Engineer: The target is an anti-sigma regulatory factor (Ser/Thr protein kinase) from Desulfonatronum, or one domain of it: MRQNNPPGFDRLSLPAEYSSLDTFQEFVQERAESAGLPPSAYLKIVMVQEEVLLNIFKNAYPPERQGLVELACGQQEDGQGFLVRYTDQGRPFDPLSAPPPDVTLDIDDREEGGLGILLMKKMSRSQHYQREGDSNILELVFDP

The starting nanobody, numbered sequentially along its chain, is: EVQLVESGGGLVQAGGSLRLSCVASGIDVRRAGLAWYRQPPGNERDWVATIYKKHIFYADSVKGRFTVSRDNAKNTLYLQMNSLEPEDTATYYCWDFNNDIWGQGTLVTVSS

This is the structural model for those sequences.
């Protein structure tokens, strides 16, 4: 049953596997372009989405369980920005809860632990995670 | 306005084959995101396959046995099912992601 879909938003569900990445990227880019976002805006979405999806592909499901990721996206009304929502039925996992980078560490150590979260916070206007029933839901909003 | 109608189900012995059809109206199967799902008796719907443009993805349980294809002239999505097993017994549904429209389903029974 459709419960959390924003009005007028398109959706695509694919396996939580690396082979799905390019198809999700094509899907979101086409929708952002159709909504009138310039390249400076939709490239942020593509960059952030790669990190989000690779994290879900790696962490959401155990290797023996083939799970799905649903992507929903669209331009919100009244200047509220372009919404991208990721839903999976994997183990509870909040991608926003990793610790911030420790700038006192060696450069290699600092760069490894926090880049995905940093990109989400720097490139999107807002980020919201919730666990609803058996679903992880991550919503990102991007400005034009 | 958007409608999906499945057909081609029936009774088949294990090891056999069936081809299911999903005739679409109100959307263009070349551009739509469409999926096959199945619901075994007494269980929840399970994902079988997704097609979006040239991209096709299969559940591990059917990979190598099932094939999705399209007939663009008939605006129809197909599911070719080979090497059927009793565990494939289910009602098979076609689903349109964008419009959240399901067909009424077609029953496949695989006897041992």
């Amino acid at each position: 049953m459709r419960q959390n879909n924003p009005p007028g938003f398109d959706r695509l569900s694919l396996p939580a596997e690396y082979s799905s990445l390019d198809t999700f990227q094509e899907f979101v880019q086409e929708r952002a372009e159709s909504a009138g976002l310039p390249p400076s805006a939709y490239l942020k979405i593509v960059m952030v989405q790669e990190e989000v999806l690779l994290n879900i592909f790696k962490n959401a499901y155990p290797p023996e369980r083939q799970g799905l990721v649903e992507l929903a996206c669209g331009q919100q009304e009244d200047g509220q920005g372009f919404l991208v929502r990721y839903t999976d039925q994997g183990r509870p996992f909040d991608p926003l809860s990793a610790p911030p980078p420790d700038v006192t560490l060696d450069i290699d150590d600092r760069e490894e632990g926090g880049l995905g979260i940093l990109l989400m916070k720097k490139m999107s206007r807002s980020q919201h995670y919730q666990r609803e029933g058996d679903s992880n839901i991550l919503e990102l909003v991007f400005d034009p | 306005e958007v409608q999906l109608v499945e057909s081609g189900g029936g009774l088949v012995q294990a090891g056999g084959s069936l081809r299911l059809s999903c005739v679409a109206s109100g959307i263009d199967v070349r551009r739509a995101g469409l999926a096959w799902y199945r619901q075994p008796p007494g269980n929840e719907r399970d994902w079988v396959a997704t097609i979006y443009k040239k991209h096709i993805f299969y559940a591990d349980s059917v990979k190598g046995r099932f094939t999705v294809s399209r007939d663009n002239a008939k605006n129809t999505l197909y599911l070719q099912m080979n090497s059927l097993e009793p565990e494939d017994t289910a009602t098979y549904y076609c689903w349109d992601f964008n419009n959240d429209i399901w067909g009424q389903g077609t029953l496949v029974t695989v006897s041992s």

Analyst: All structures and binding outcomes here are computed, not measured.

Engineer: The first mutant changes the binder's G to P at position 33 and Y to W at position 52. G33 has no steady contact; Y52 lies against target L12, T23 and F27 and hydrogen-bonds to E30 and R31. What happens?

Analyst: A predicted gain makes this the reference, the design to build on and compare against. W52 loses those hydrogen bonds but covers target L12, T23, E26 and F27, while P33 grazes the surface. A broader ring or stiffer loop may help, though neither substitution is isolated.

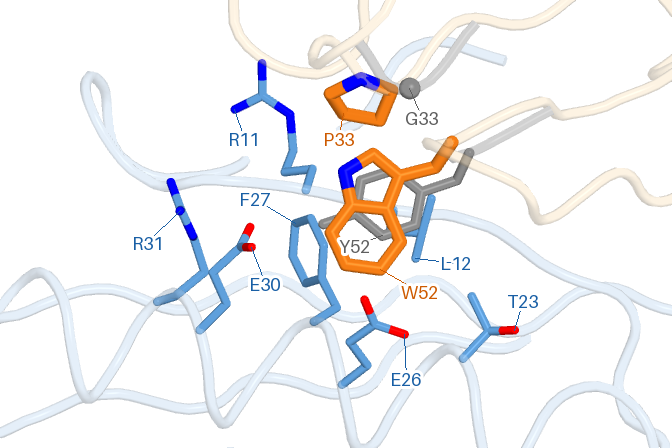
G to P at position 33 and Y to W at position 52 near target L12, T23 and F27, with old side chains gray, new ones orange and target residues blue. These views use one predicted model apiece and draw its polar contacts as dashes; only those that persist from model to model count as bonds in the text.

Engineer: What about K to F at position 53? The lysine forms salt bridges with target E26 and E30.

Analyst: That brings a large predicted loss. The binder cannot be placed reliably, probably because phenylalanine leaves those acidic residues without a positive partner.

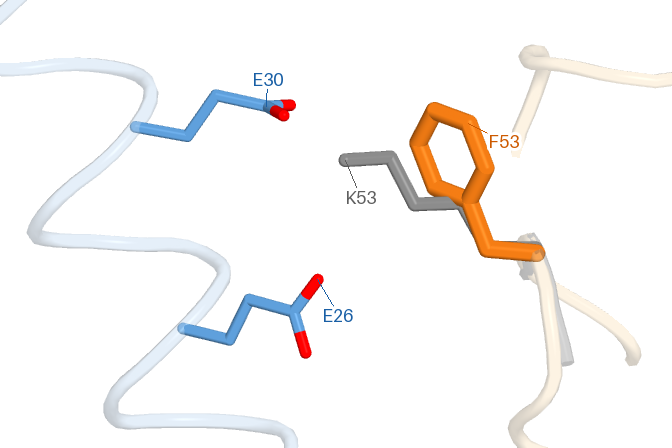
K to F at position 53, overlaid on the reference pose beside target E26 and E30.

Engineer: And F to L at position 97? The ring contacts target R11, L12 and S13, and the backbone hydrogen-bonds to R11.

Analyst: This is a better predicted binder and becomes the reference. Leucine keeps those contacts, and binder N98 gains a hydrogen bond to target D10. Less bulk may let the loop settle.

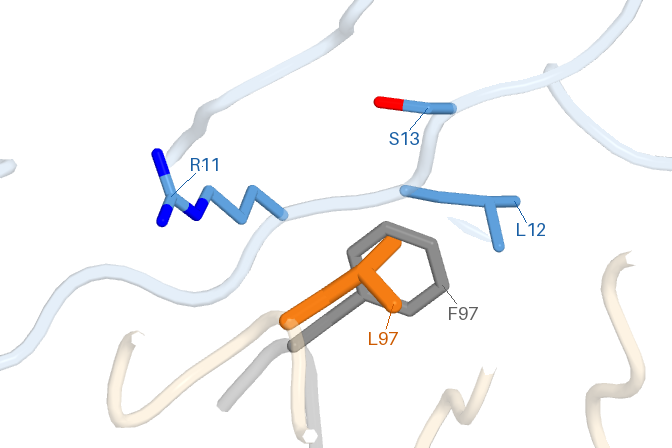
F to L at position 97, with target R11, L12 and S13.

Engineer: Take T to I at position 50 with L to V at position 97. T50 touches target L14 and hydrogen-bonds to the S13 backbone; L97 lies along target R11 to S13.

Analyst: The predicted loss is large, with no dependable binding arrangement. Isoleucine lacks threonine's hydroxyl and valine branches near the backbone, so either could disturb contact with this strand.

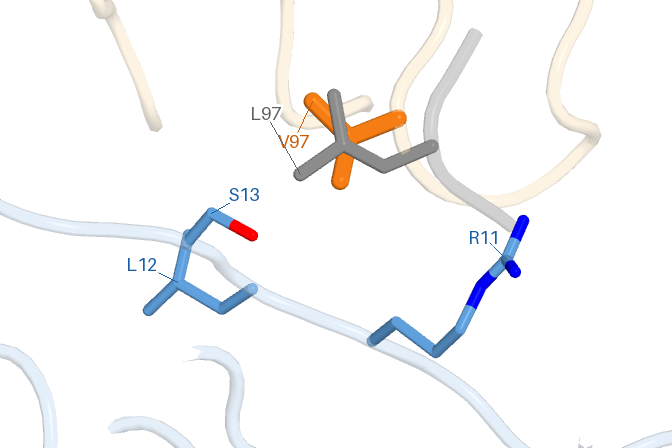
L to V at position 97, with target R11, L12 and S13.

Engineer: How does F to Y at position 57 fare? The ring rests against target L14, P15, S19, S20 and T23.

Analyst: Predicted binding is essentially unchanged, so F57 stays. Tyrosine keeps the packing and adds hydrogen bonds to target T23 and the S19 backbone, without evident benefit.

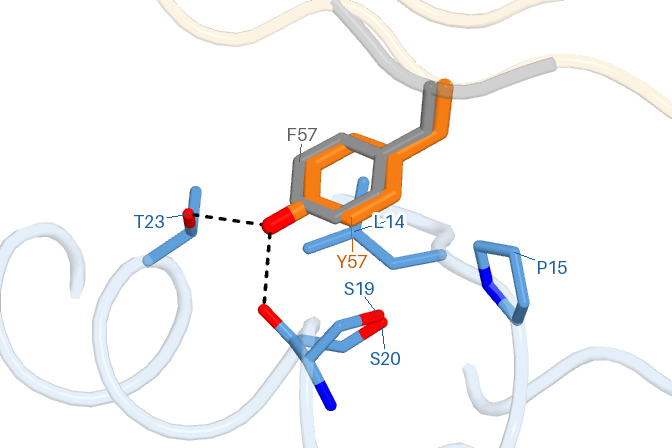
F to Y at position 57, with target L14, P15, S19, S20 and T23.

Engineer: What of N to T at position 98? The asparagine hydrogen-bonds to target D10 and the R11 backbone.

Analyst: It is a far poorer predicted binder, and its placement is uncertain. Threonine probably cannot reproduce the amide's bonding geometry.

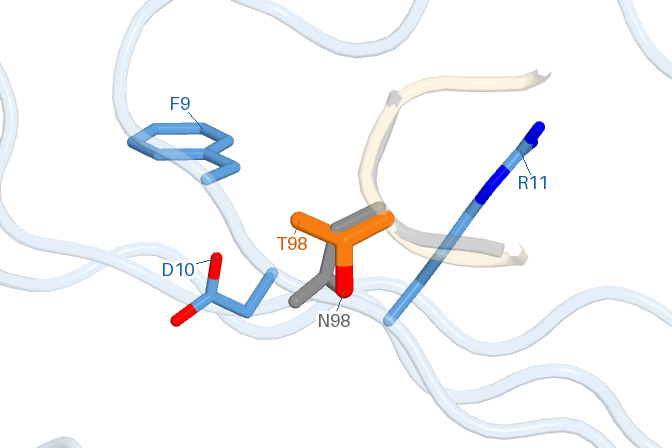
N to T at position 98, overlaid on the reference pose near target F9, D10 and R11.

Engineer: Consider F to I at position 57 with Y to W at position 58. F57 covers the patch around target P15, while Y58 only brushes target Q66.

Analyst: Together they give a large predicted loss. No convincing complex emerges. Losing the flat ring at 57 may be responsible, but so may the added bulk at 58.

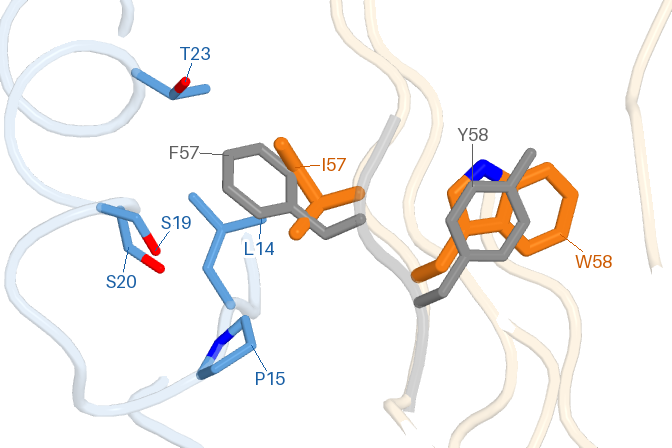
F to I at position 57 and Y to W at position 58, with target L14, P15 and T23.

Engineer: And L to D at position 97, where leucine contacts target R11, L12 and S13?

Analyst: A predicted gain, and the mutant becomes the reference. Aspartate keeps the backbone bond to target R11, adds a salt bridge with it and hydrogen-bonds to S13. These polar contacts apparently outweigh repulsion from nearby target E70.

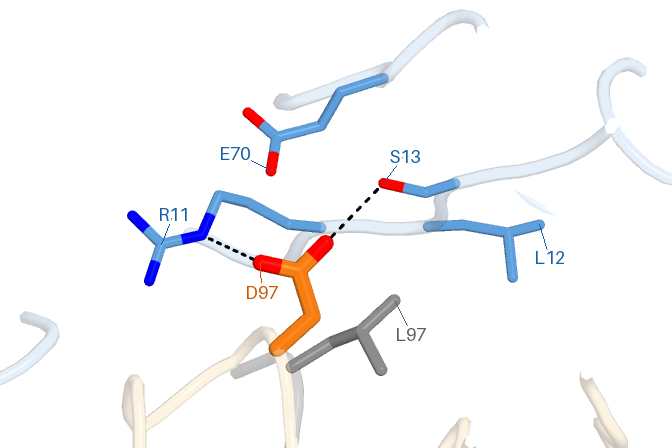
L to D at position 97, with target R11, L12, S13 and E70.

Engineer: What does F to Y at position 57 do in this background? The ring still touches target L14, P15, S19, S20 and T23.

Analyst: Here it makes a better predicted binder and is carried forward. The hydrogen bonds to target T23 and the S19 backbone appear again, so the contacts don't explain why it helps only now.

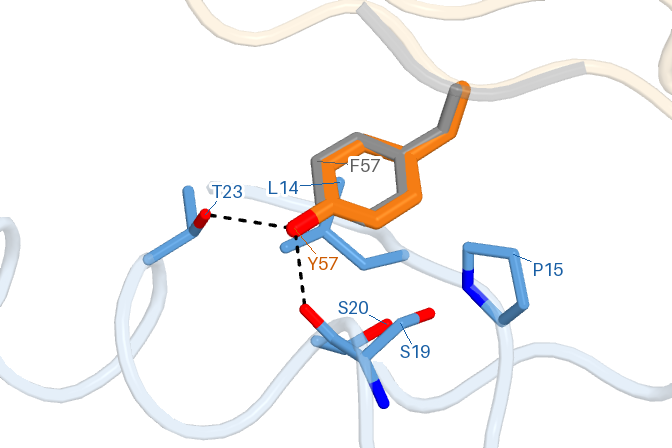
F to Y at position 57, beside target P15, S19 and T23.

Engineer: How about N to Y at position 98, replacing the hydrogen-bond partner of target D10 and R11?

Analyst: A large predicted loss follows, leaving no trustworthy model of the complex. Since threonine also fares badly, the amide's particular fit probably matters more than size alone.

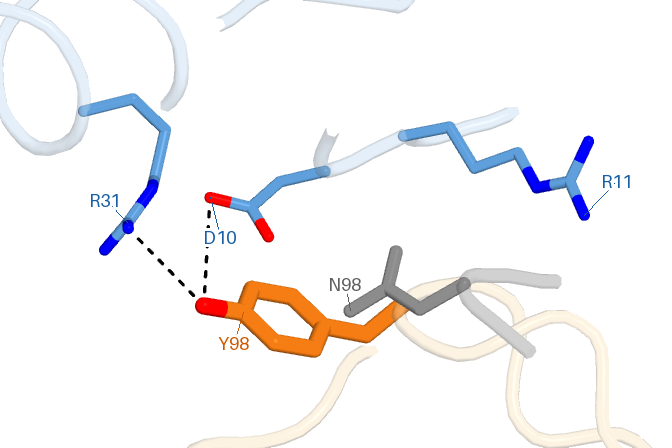
N to Y at position 98, with target D10, R11 and R31.

Engineer: Suppose P to D at position 33 accompanies D to E at position 97. P33 touches target L12. D97 now forms its salt bridge with target R2, while contacting R11 and S13.

Analyst: Predicted binding holds level, and the reference stands. D33 still touches target L12, while E97 keeps the bridge and lies along R11 to S13. Proline thus seems dispensable, at least in this pairing.

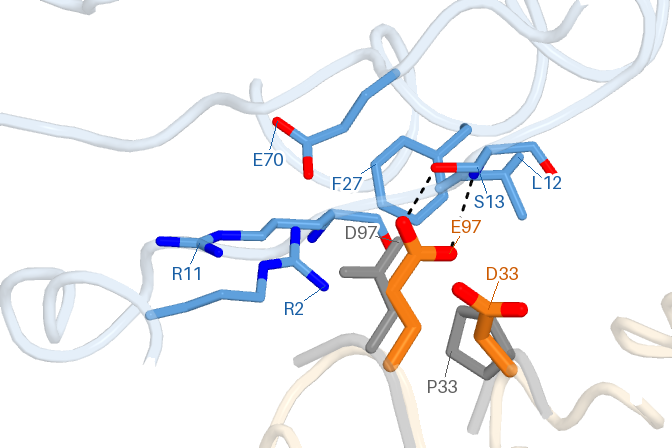
P to D at position 33 and D to E at position 97, with target R2, R11, L12 and S13.

Engineer: And Y to H at position 58? Its backbone hydrogen-bonds to target Q66.

Analyst: The prediction hardly moves, so Y58 stays. Histidine only skims target Q66, suggesting that the tyrosine side chain contributes little directly.

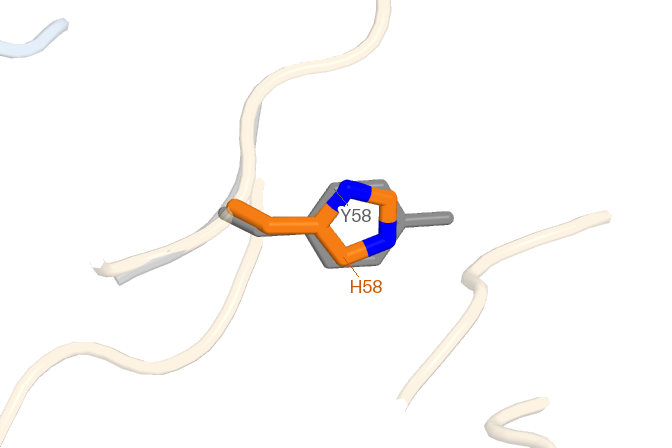
Y to H at position 58, with no target residue close enough to draw.

Engineer: What about W to D at position 52 with Y to I at position 57? W52 spans target L12, T23, E26, F27 and E30; Y57 covers the P15 patch and bonds to target S19 and T23.

Analyst: That mutant is a much poorer predicted binder. D52 scarcely reaches the target, I57 loses S19 and T23, and binder K53 loses its bridge to target E26. Hydrogen bonds to target Q66 also go. Removing both rings likely loosens the wider interface.

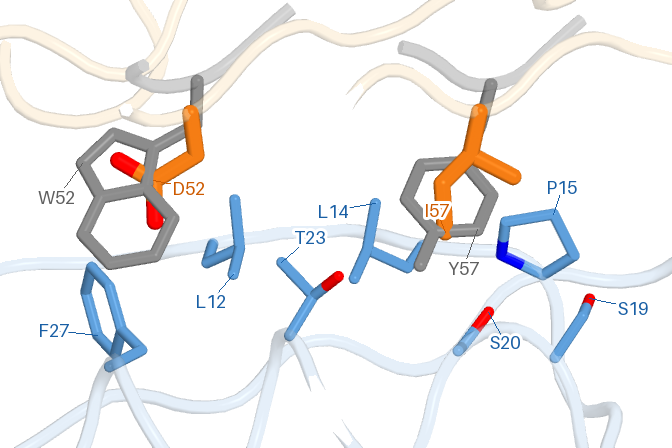
W to D at position 52 and Y to I at position 57, with target L12, P15, T23 and F27.

Engineer: And W to S at position 52 alone, where the ring lies between target L12 and the helix carrying T23?

Analyst: The predicted loss is large. Serine just grazes target T23, and binder H55 loses its bonds to T23 and E26, although binder D100 gains a salt bridge with target R11. The large ring probably both fills space and supports its neighbor.

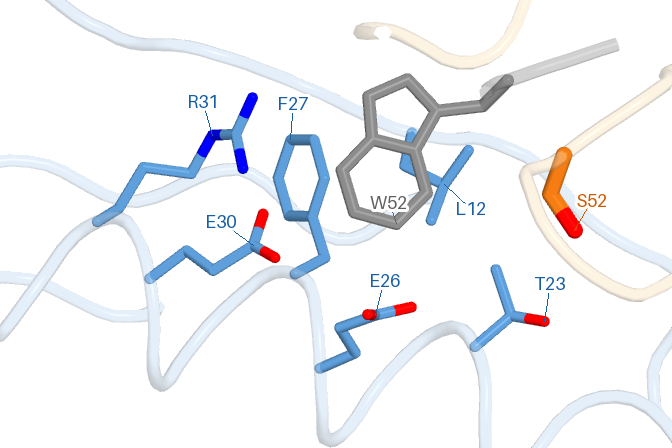
W to S at position 52, with target L12, T23, E26 and F27.

Engineer: Take Y to G at position 57 with D to W at position 97. Y57 sits over target L14 and P15; D97 engages target R2, R11 and S13.

Analyst: It comes out a far poorer predicted binder, with no reliable placement. Glycine removes the packing surface and tryptophan replaces charge with bulk; their effects can't be separated.

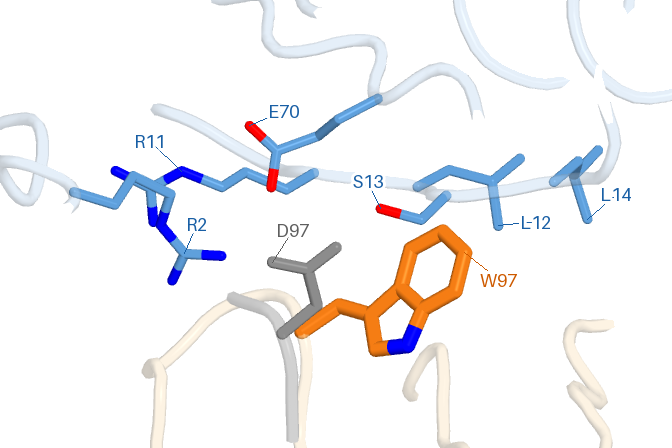
D to W at position 97, overlaid on the reference pose near target R2, R11 and S13.

Engineer: What about Y to D at position 57, given tyrosine's contacts with target L14, P15, S19, S20 and T23?

Analyst: This causes a large predicted loss. Aspartate reaches only target L14 and P15, and binder Y58 loses its bond to target Q66. A short, charged side chain seems ill suited to this partly nonpolar patch.

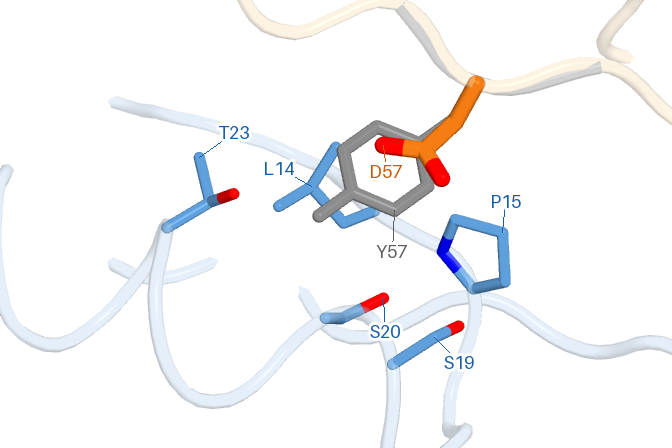
Y to D at position 57, with target L14, P15, S19, S20 and T23.

Engineer: Which design is best overall?

Analyst: The one carrying P33, W52, Y57 and D97, a far better predicted binder than the start, with a confidently modelled interface: EVQLVESGGGLVQAGGSLRLSCVASGIDVRRAPLAWYRQPPGNERDWVATIWKKHIYYADSVKGRFTVSRDNAKNTLYLQMNSLEPEDTATYYCWDDNNDIWGQGTLVTVSS

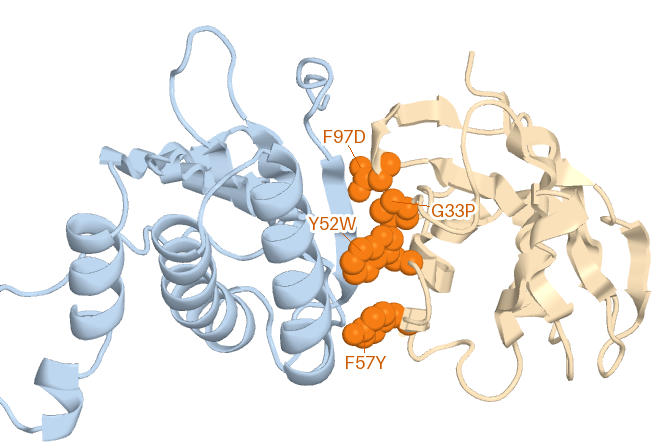
The final complex, with the target pale blue, the binder pale orange and side chains differing from the start as orange spheres.

Engineer: What does this target want from a binder?

Analyst: The predictions favor aromatic rings in CDR2: tryptophan at 52 against target L12 and the neighboring helix, and tyrosine at 57 over target L14 and P15, though its edge over phenylalanine depends on the background. They also favor a positive K53 facing target E26 and E30.

In CDR3, they favor an acidic residue at 97 near target R2 and R11, and asparagine at 98 bonding to the target strand. Positions 33 and 58 appear more tolerant. They argue against small or nonaromatic residues at 52 and 57, a hydrophobic ring at 53, and replacing the amide at 98.